Editing a minibinder against a bacterial protein

The target was a bacterial carboxymuconolactone decarboxylase-like domain-containing protein.

Target sequence: MTDPKKPGIEMRRHVMGDAFVDRALGNATEFTQPLQDFINEHAWGSVWNREGLPLKTRSLITLAALTALKCPQELKGHVRGALNNGCTVEEIREALLHCAVYAGVPAAVVAFRAAQEVIDEYQKPQ

Starting minibinder sequence: GPEYPSLPRDGNTPEKTRRRARLAVEYIEAGGSDPEQLEKAAFDIRIAIRNDPESDDAEARRFRRAL

A model of the two together, with the target as the first chain:
């Protein structure tokens, strides 16, 4: 990462957490760096910074999209992001259940399993 | 001069976000002048406002005034 001041990076760290961002940046290779640059600029520096929706609402929309696309690894990061943004476990449950109707039960089962793992970890005393 | 310490961003609950914004306001009101730290402090305050945009209590007003 060449410029930690970029607005996208700070928003990404706020939503996803420092550990997540450190891993994403630390795991980047010459081959994947342009994708990381795109994600930081266009997702986190642009859309997520728009004030037209609350951050928690953007998190729920993101969970629904990732459920429909069957991306459980990305979903797990964003479940943590949703909790960080103040979504309750119930709100996350309702969003994923809604996807069972519109994205199909198998996709929802995968999403529920992935989300359960993150919720269990997030709720541990520290 | 005053410094703005960066709190870890793991588990960024609404309560931790509000606490960070209070520290950011304290930095600004103490005369904090480092451009990079001011930018980070402003970001932390904006997030707290964005999490509760309809609030108009004394703390919310203090956050908005600091920006």
């Amino acid at each position: 990462m060449t410029d930690p001041k970029k607005p996208g990076i700070e928003m990404r760290r706020h939503v996803m957490g420092d550990a997540f961002v450190d891993r994403a940046l630390g795991n980047a290779t010459e081959f994947t760096q342009p994708l990381q640059d795109f994600i930081n600029e266009h997702a986190w520096g642009s859309v997520w910074n728009r004030e037209g929706l609350p951050l928690k609402t953007r998190s729920l929309i993101t969970l629904a999209a990732l459920t429909a696309l069957k991306c459980p690894q990305e979903l797990k990061g964003h479940v943590r992001g949703a909790l960080n943004n103040g979504c309750t476990v119930e709100e996350i449950r309702e969003a994923l259940l809604h996807c069972a109707v519109y994205a199909g039960v198998p996709a929802a089962v995968v999403a529920f399993r992935a989300a359960q793992e993150v919720i269990d970890e997030y709720q541990k005393p520290q | 001069g005053p410094e703005y310490p960066s709190l870890p961003r793991d588990g960024n609950t609404p309560e931790k976000t509000r606490r960070r914004a209070r520290l950011a306001v304290e930095y600004i009101e103490a005369g904090g002048s480092d451009p990079e730290q001011l930018e980070k402090a402003a970001f932390d305050i904006r997030i707290a406002i964005r999490n509760d945009p309809e609030s108009d209590d004394a703390e919310a007003r203090r956050f908005r005034r600091a920006l």

All structures and changes in binding described here were predicted by computation, and none was measured.

The first round made the edit Leu7→Arg in a binder loop, where the leucine only grazed target Asp18. Predicted binding stayed about level. The arginine found no steady partner. Elsewhere, binder Lys40 gained a salt bridge to target Glu10, while binder Arg9 and Asp10 lost contacts, so gain and loss may have cancelled. The starting design remained the reference, the best design so far and the basis for each new round.

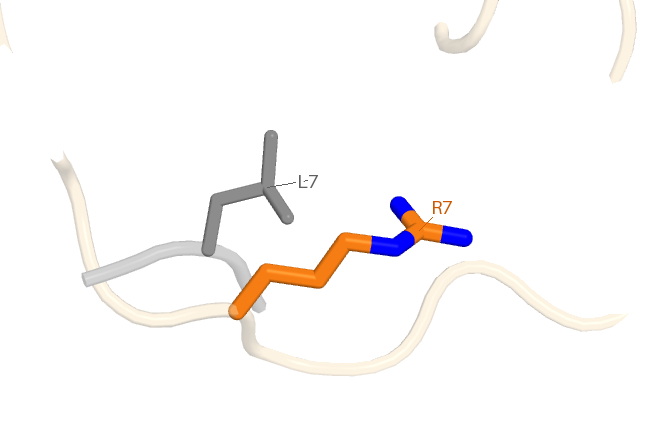
Leu7→Arg, with the old side chain gray and the new one orange; target residues, blue in close-ups, are too distant to appear here. Dashes in these pictures mark polar contacts in a single prediction; a bond that most other predictions lack is treated as absent in the text.

Round two tried Arg9→Glu in the same loop. The arginine lay against target Arg13 and Asp18, and its backbone hydrogen-bonded to the latter. With this edit, the binder was expected to bind about as tightly. The variant could not be placed reliably on the target, leaving the effect of the charge reversal on its contacts unknown.

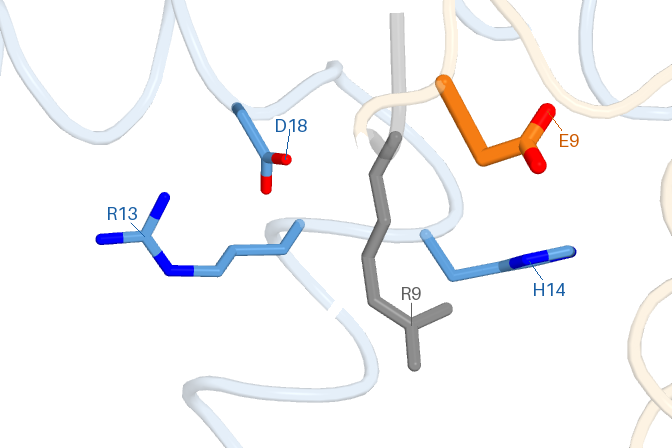
Arg9→Glu, laid onto the reference pose, beside target Arg13, His14 and Asp18.

Round three examined Arg9→Val, replacing that arginine beside target Arg13 and Asp18 with a short, branched side chain. Modelled binding was essentially unaffected. Valine scarcely reached Asp18, and binder Asp10 lost its hydrogen bonds to the backbone of target Asp18 and Ala19. These contacts apparently contributed little at this stage.

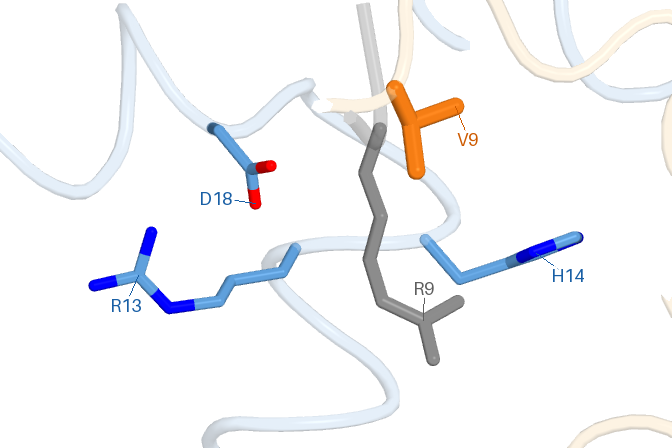
Arg9→Val with target Arg13, His14 and Asp18.

Round four moved to the binder's second helix with Lys40→Ala, removing a lysine that brushed target Glu10. Predicted binding stayed put. Alanine made no lasting contact, which suggests that the lysine had supplied little to lose.

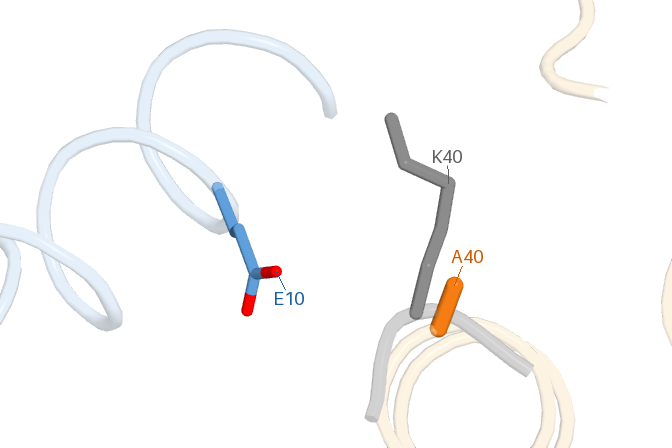
Lys40→Ala with target Glu10.

Round five, Lys40→Tyr, exchanged the same lysine near target Glu10 for an aromatic residue. With tyrosine, the binder was expected to hold about as well as the reference. Its position on the target was uncertain, so no contacts could be assigned to the ring.

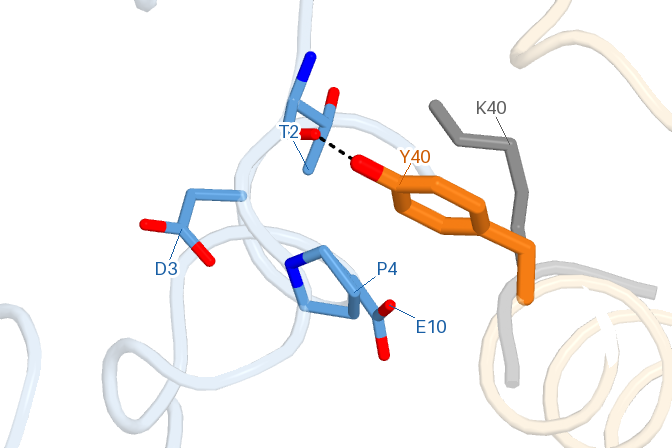
Lys40→Tyr with target Thr2, Asp3, Pro4 and Glu10.

Round six examined Glu36→Asn/Arg50→Asn in the second helix. Binder Glu36 rested against target Lys5. Binder Arg50 hydrogen-bonded to the backbone of target Trp48, Arg50 and Leu53, touched target Leu55 and sat near the like charge of target Arg58. Computed binding was little changed by the pair. No dependable pose emerged to explain why such a well-connected arginine could be replaced.

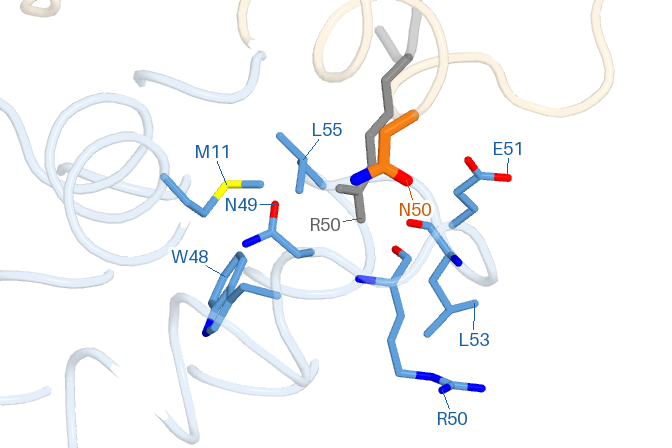
Binder Arg50→Asn with target residues including Trp48, Asn49, Arg50, Leu53 and Leu55.

Round seven tried Lys40→Ile, again replacing the lysine that lightly touched target Glu10. Predicted binding held steady. Isoleucine made similarly marginal contact, and the indifference to alanine, tyrosine and isoleucine suggested a peripheral position. The reference was still the starting design.

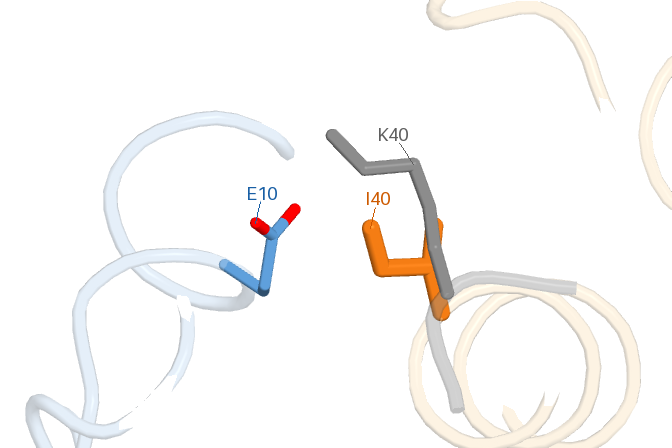
Lys40→Ile with target Glu10.

Round eight made the edit Gly11→Asn in the binder loop, where glycine had only glancing contact with target Asn84 and Tyr122. With asparagine, the binder was expected to bind far more tightly. The new side chain hydrogen-bonded to target Arg80 and settled against Tyr122. Binder Arg50 also gained a hydrogen bond to the backbone of target Asn49, while binder Arg9 left target Arg13. A short amide can accept a hydrogen bond from arginine while lying against a ring, and it probably anchored the loop as glycine could not. This variant became the reference.

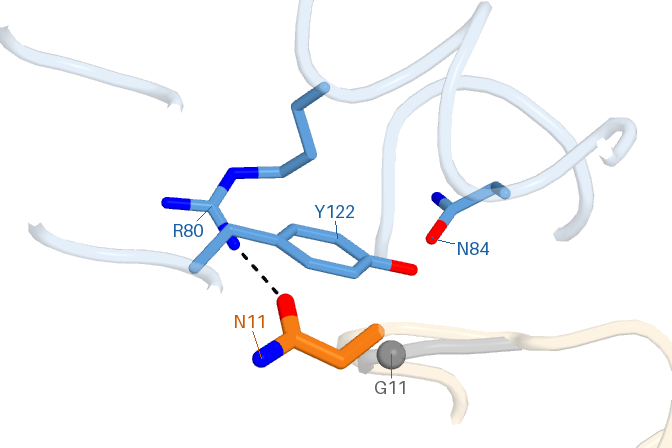
Gly11→Asn with target Arg80, Asn84 and Tyr122.

Round nine examined Asp10→Pro/Phe43→Met. In the binder loop, Asp10 hydrogen-bonded to the backbone of target Asp18 and Ala19, despite sharing the charge of Asp18. In the second helix, Phe43 lay across target Glu10, Met11 and His14. Predicted binding was greatly diminished, and the complex had no reliable pose. Proline may have distorted the loop, or methionine may have been a poor substitute for the ring, but the two effects could not be separated.

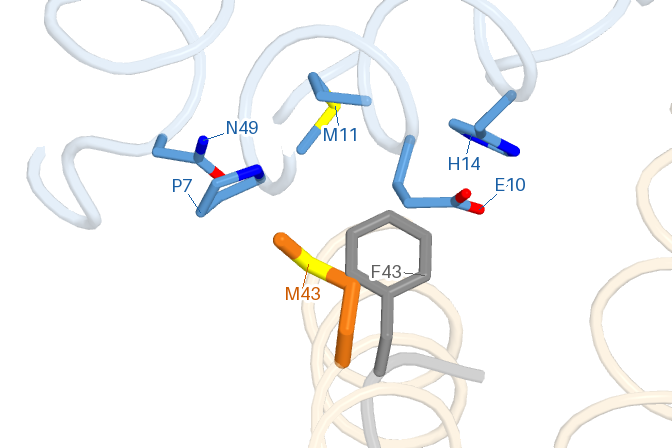
Phe43→Met with target Pro7, Glu10, Met11, His14 and Asn49.

Round ten made the single edit Phe43→Leu, at the ring covering target Glu10, Met11 and His14. Predicted binding went down sharply, and again the binder could not be placed with confidence. Since leucine is also hydrophobic, this patch seemed to need the breadth and flatness of a ring as well.

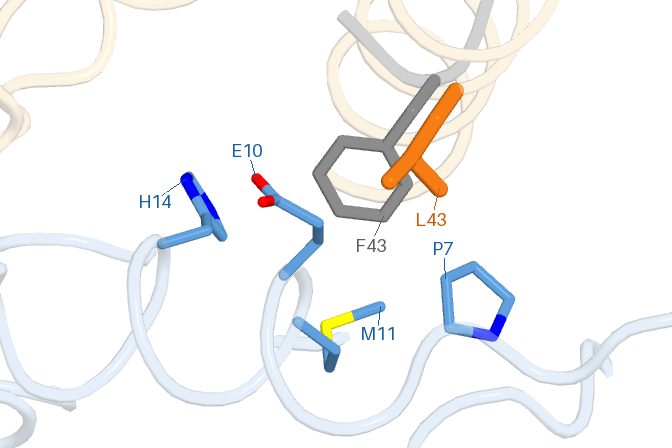
Phe43→Leu with target Pro7, Glu10, Met11 and His14.

Round eleven tried Ile47→Arg, one helical turn along, where isoleucine sat against target Met11 and His14. With arginine, the binder was expected to bind much less tightly. The new side chain touched both of the same residues, so contacts alone did not explain the loss. One possibility is the cost of partly burying a charge with no acidic partner.

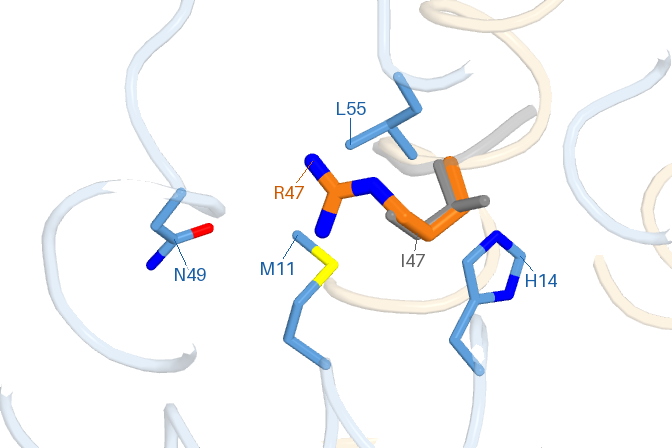
Ile47→Arg with target Met11, His14, Asn49 and Leu55.

Round twelve examined Pro8→Ile, at a loop proline that just reached target Asp18. Modelled binding was diminished by it. Isoleucine made equally little contact, but binder Asp10 lost its hydrogen bond to the Asp18 backbone, along with its closeness to that residue's charge. Proline restricts backbone motion and may have helped to position its neighbors.

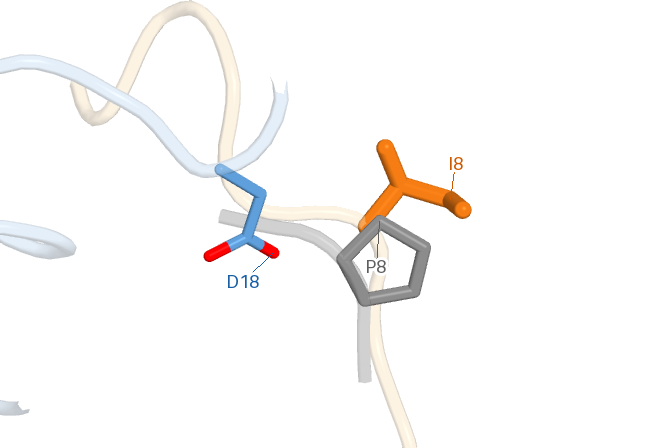
Pro8→Ile with target Asp18.

Round thirteen, Phe43→Tyr, added a hydroxyl to the ring lying on target Glu10, Met11 and His14. Predicted binding went down, though less steeply than with leucine. Tyrosine hydrogen-bonded to the backbone of Glu10 and Met11 but kept close packing only with Glu10. Satisfying the hydroxyl probably shifted the ring, giving up packing worth more than the new bonds.

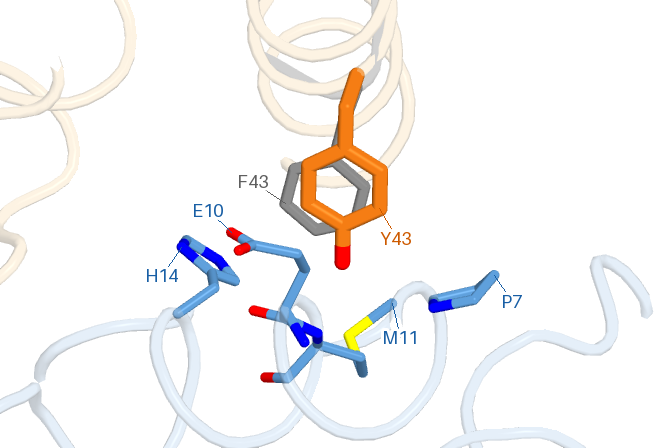
Phe43→Tyr with target Pro7, Glu10, Met11 and His14.

Round fourteen combined Asn12→Val/Thr13→Ser in the loop. Binder Asn12 hydrogen-bonded to the backbone of target Arg13 and His14, and met target Asn84 through packing and a bond from its own backbone. Binder Thr13 leaned on target Tyr122. With both edits, the binder was expected to bind far more weakly, and its pose was unresolved. Valine cannot make the amide's hydrogen bonds and serine lacks threonine's methyl group, so either edit could have contributed.

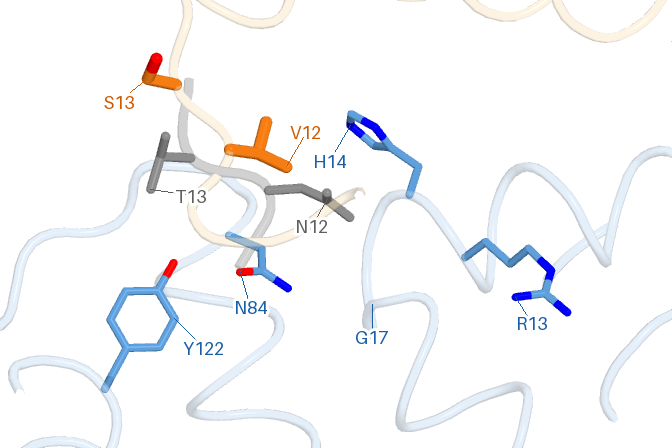
Asn12→Val/Thr13→Ser with target Arg13, His14, Gly17, Asn84 and Tyr122.

Round fifteen examined Glu36→Arg/Phe43→Tyr. In the reference, binder Glu36 formed a salt bridge with target Lys6, and Phe43 covered target Glu10, Met11 and His14. Computed binding was reduced. Arg36 had no stable partner, Tyr43 again traded packing for hydrogen bonds to the target backbone, and binder Thr17 lost touch with His14. Tyrosine alone had given a comparable result, so it may account for much of this loss. The reference still carried only Gly11→Asn.

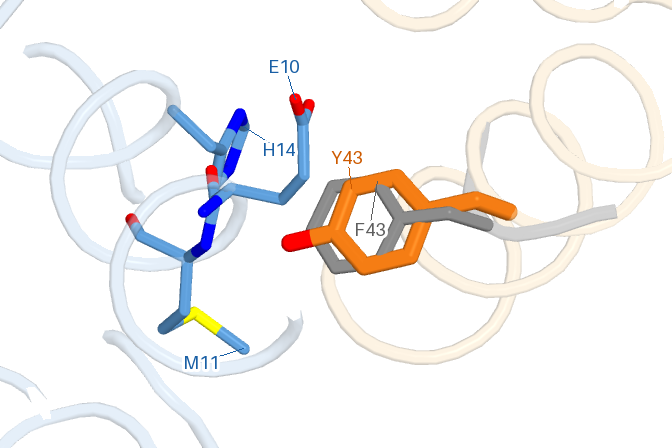
Phe43→Tyr with target Glu10, Met11 and His14.

Round sixteen tried Asn51→Leu in the second helix, where asparagine skimmed target Leu55. Predicted binding went up. Leucine fitted against target Asn85, although in the binder's first helix Pro14 lost contact with target Gly86 and Thr17 with target His14. Leucine offers more nonpolar surface and suits a helix better than asparagine, and either property may have helped. The edit joined Gly11→Asn in the reference.

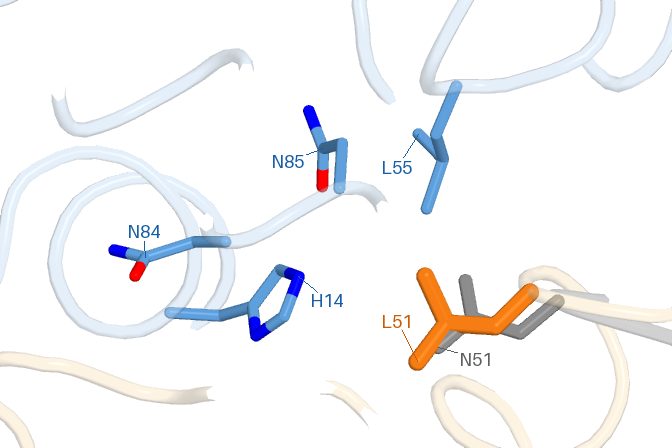
Asn51→Leu with target His14, Leu55, Asn84 and Asn85.

Round seventeen paired Glu39→Asp/Ile47→Tyr in the same helix. Glu39 had no persistent contact with the target, while Ile47 lay against target Met11 and His14. With the pair, the binder was expected to bind more tightly. Asp39 remained without a partner. Tyr47 kept the isoleucine's contacts, extended to target Leu55 and hydrogen-bonded to target Asn85. The loop also adjusted: binder Arg9 met His14, binder Asp10 touched target Gly17 and approached the like charge of target Asp18, and binder Asn12 lost its bond to the backbone of target Arg13. The contacts point to tyrosine as the likelier contributor, but neither edit was tested alone. Both were carried forward.

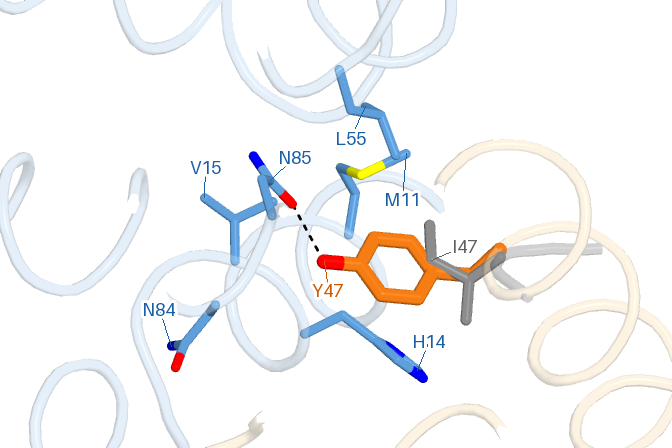
Ile47→Tyr with target Met11, His14, Val15, Leu55, Asn84 and Asn85.

Round eighteen examined Phe43→Lys/Tyr47→Gln. Both binder rings rested on target Met11 and His14, with Phe43 also reaching target Glu10 and Tyr47 reaching target Leu55 and Asn85. Predicted binding was severely diminished. Lys43 formed a salt bridge with Glu10, and Gln47 retained only His14. Binder Asn12 gained a hydrogen bond to His14, but binder Arg9 lost its packing there and its own salt bridge to Glu10. The new polar contacts apparently could not replace the lost packing, although each edit's share is unknown. Neither was kept.

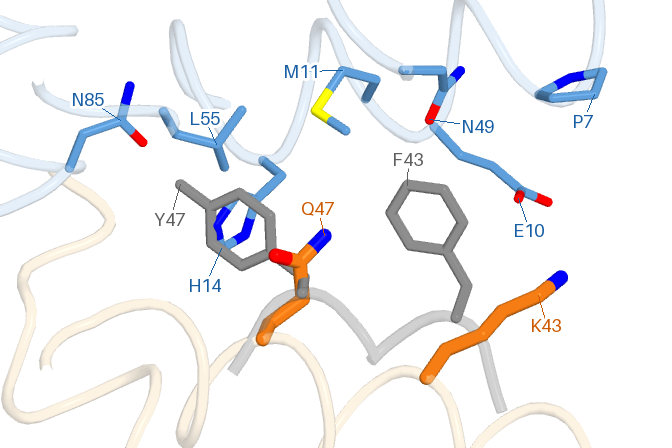
Phe43→Lys/Tyr47→Gln with target residues including Glu10, Met11, His14, Leu55 and Asn85.

The best design overall came from round seventeen and carried Gly11→Asn/Glu39→Asp/Ile47→Tyr/Asn51→Leu. It was predicted to bind far better than the starting design, and its interface was modelled with confidence.

Final sequence: GPEYPSLPRDNNTPEKTRRRARLAVEYIEAGGSDPEQLDKAAFDIRYAIRLDPESDDAEARRFRRAL

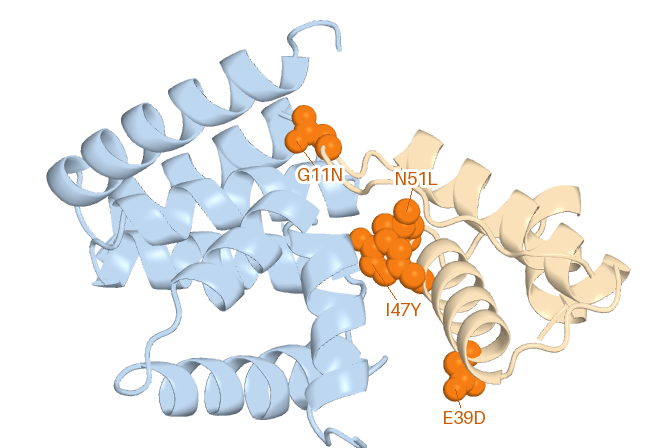
The whole final complex, with the target pale blue, the binder pale orange and the side chains that differ from the start as orange spheres.

For this target, the predictions favor a binder that combines a hydrogen-bonding loop with a largely hydrophobic helix face. In the loop, the clearest preference is for asparagine at position 11, reaching target Arg80 and Tyr122. Binder Asn12 and Thr13 appear worth keeping as a pair, with the amide bonded to the backbone of target His14 and the threonine against Tyr122, while Pro8 seems to support the loop's shape. On the helix, the favored arrangement is phenylalanine at 43 over target Glu10, Met11 and His14, a large uncharged residue such as tyrosine at 47 spanning target Met11, His14, Leu55 and Asn85, and leucine at 51 against Asn85.

The predictions argue against leucine or even tyrosine at binder position 43, arginine at 47, and replacing both rings with polar side chains. Binder positions 7, 9 and 40, and 36 and 50 as a pair, tolerated edits in the starting design without improving it, though several of those poses were uncertain. New hydrogen bonds and salt bridges were not enough on their own: the favored designs added contacts while preserving the second helix's packing over target Met11 and His14.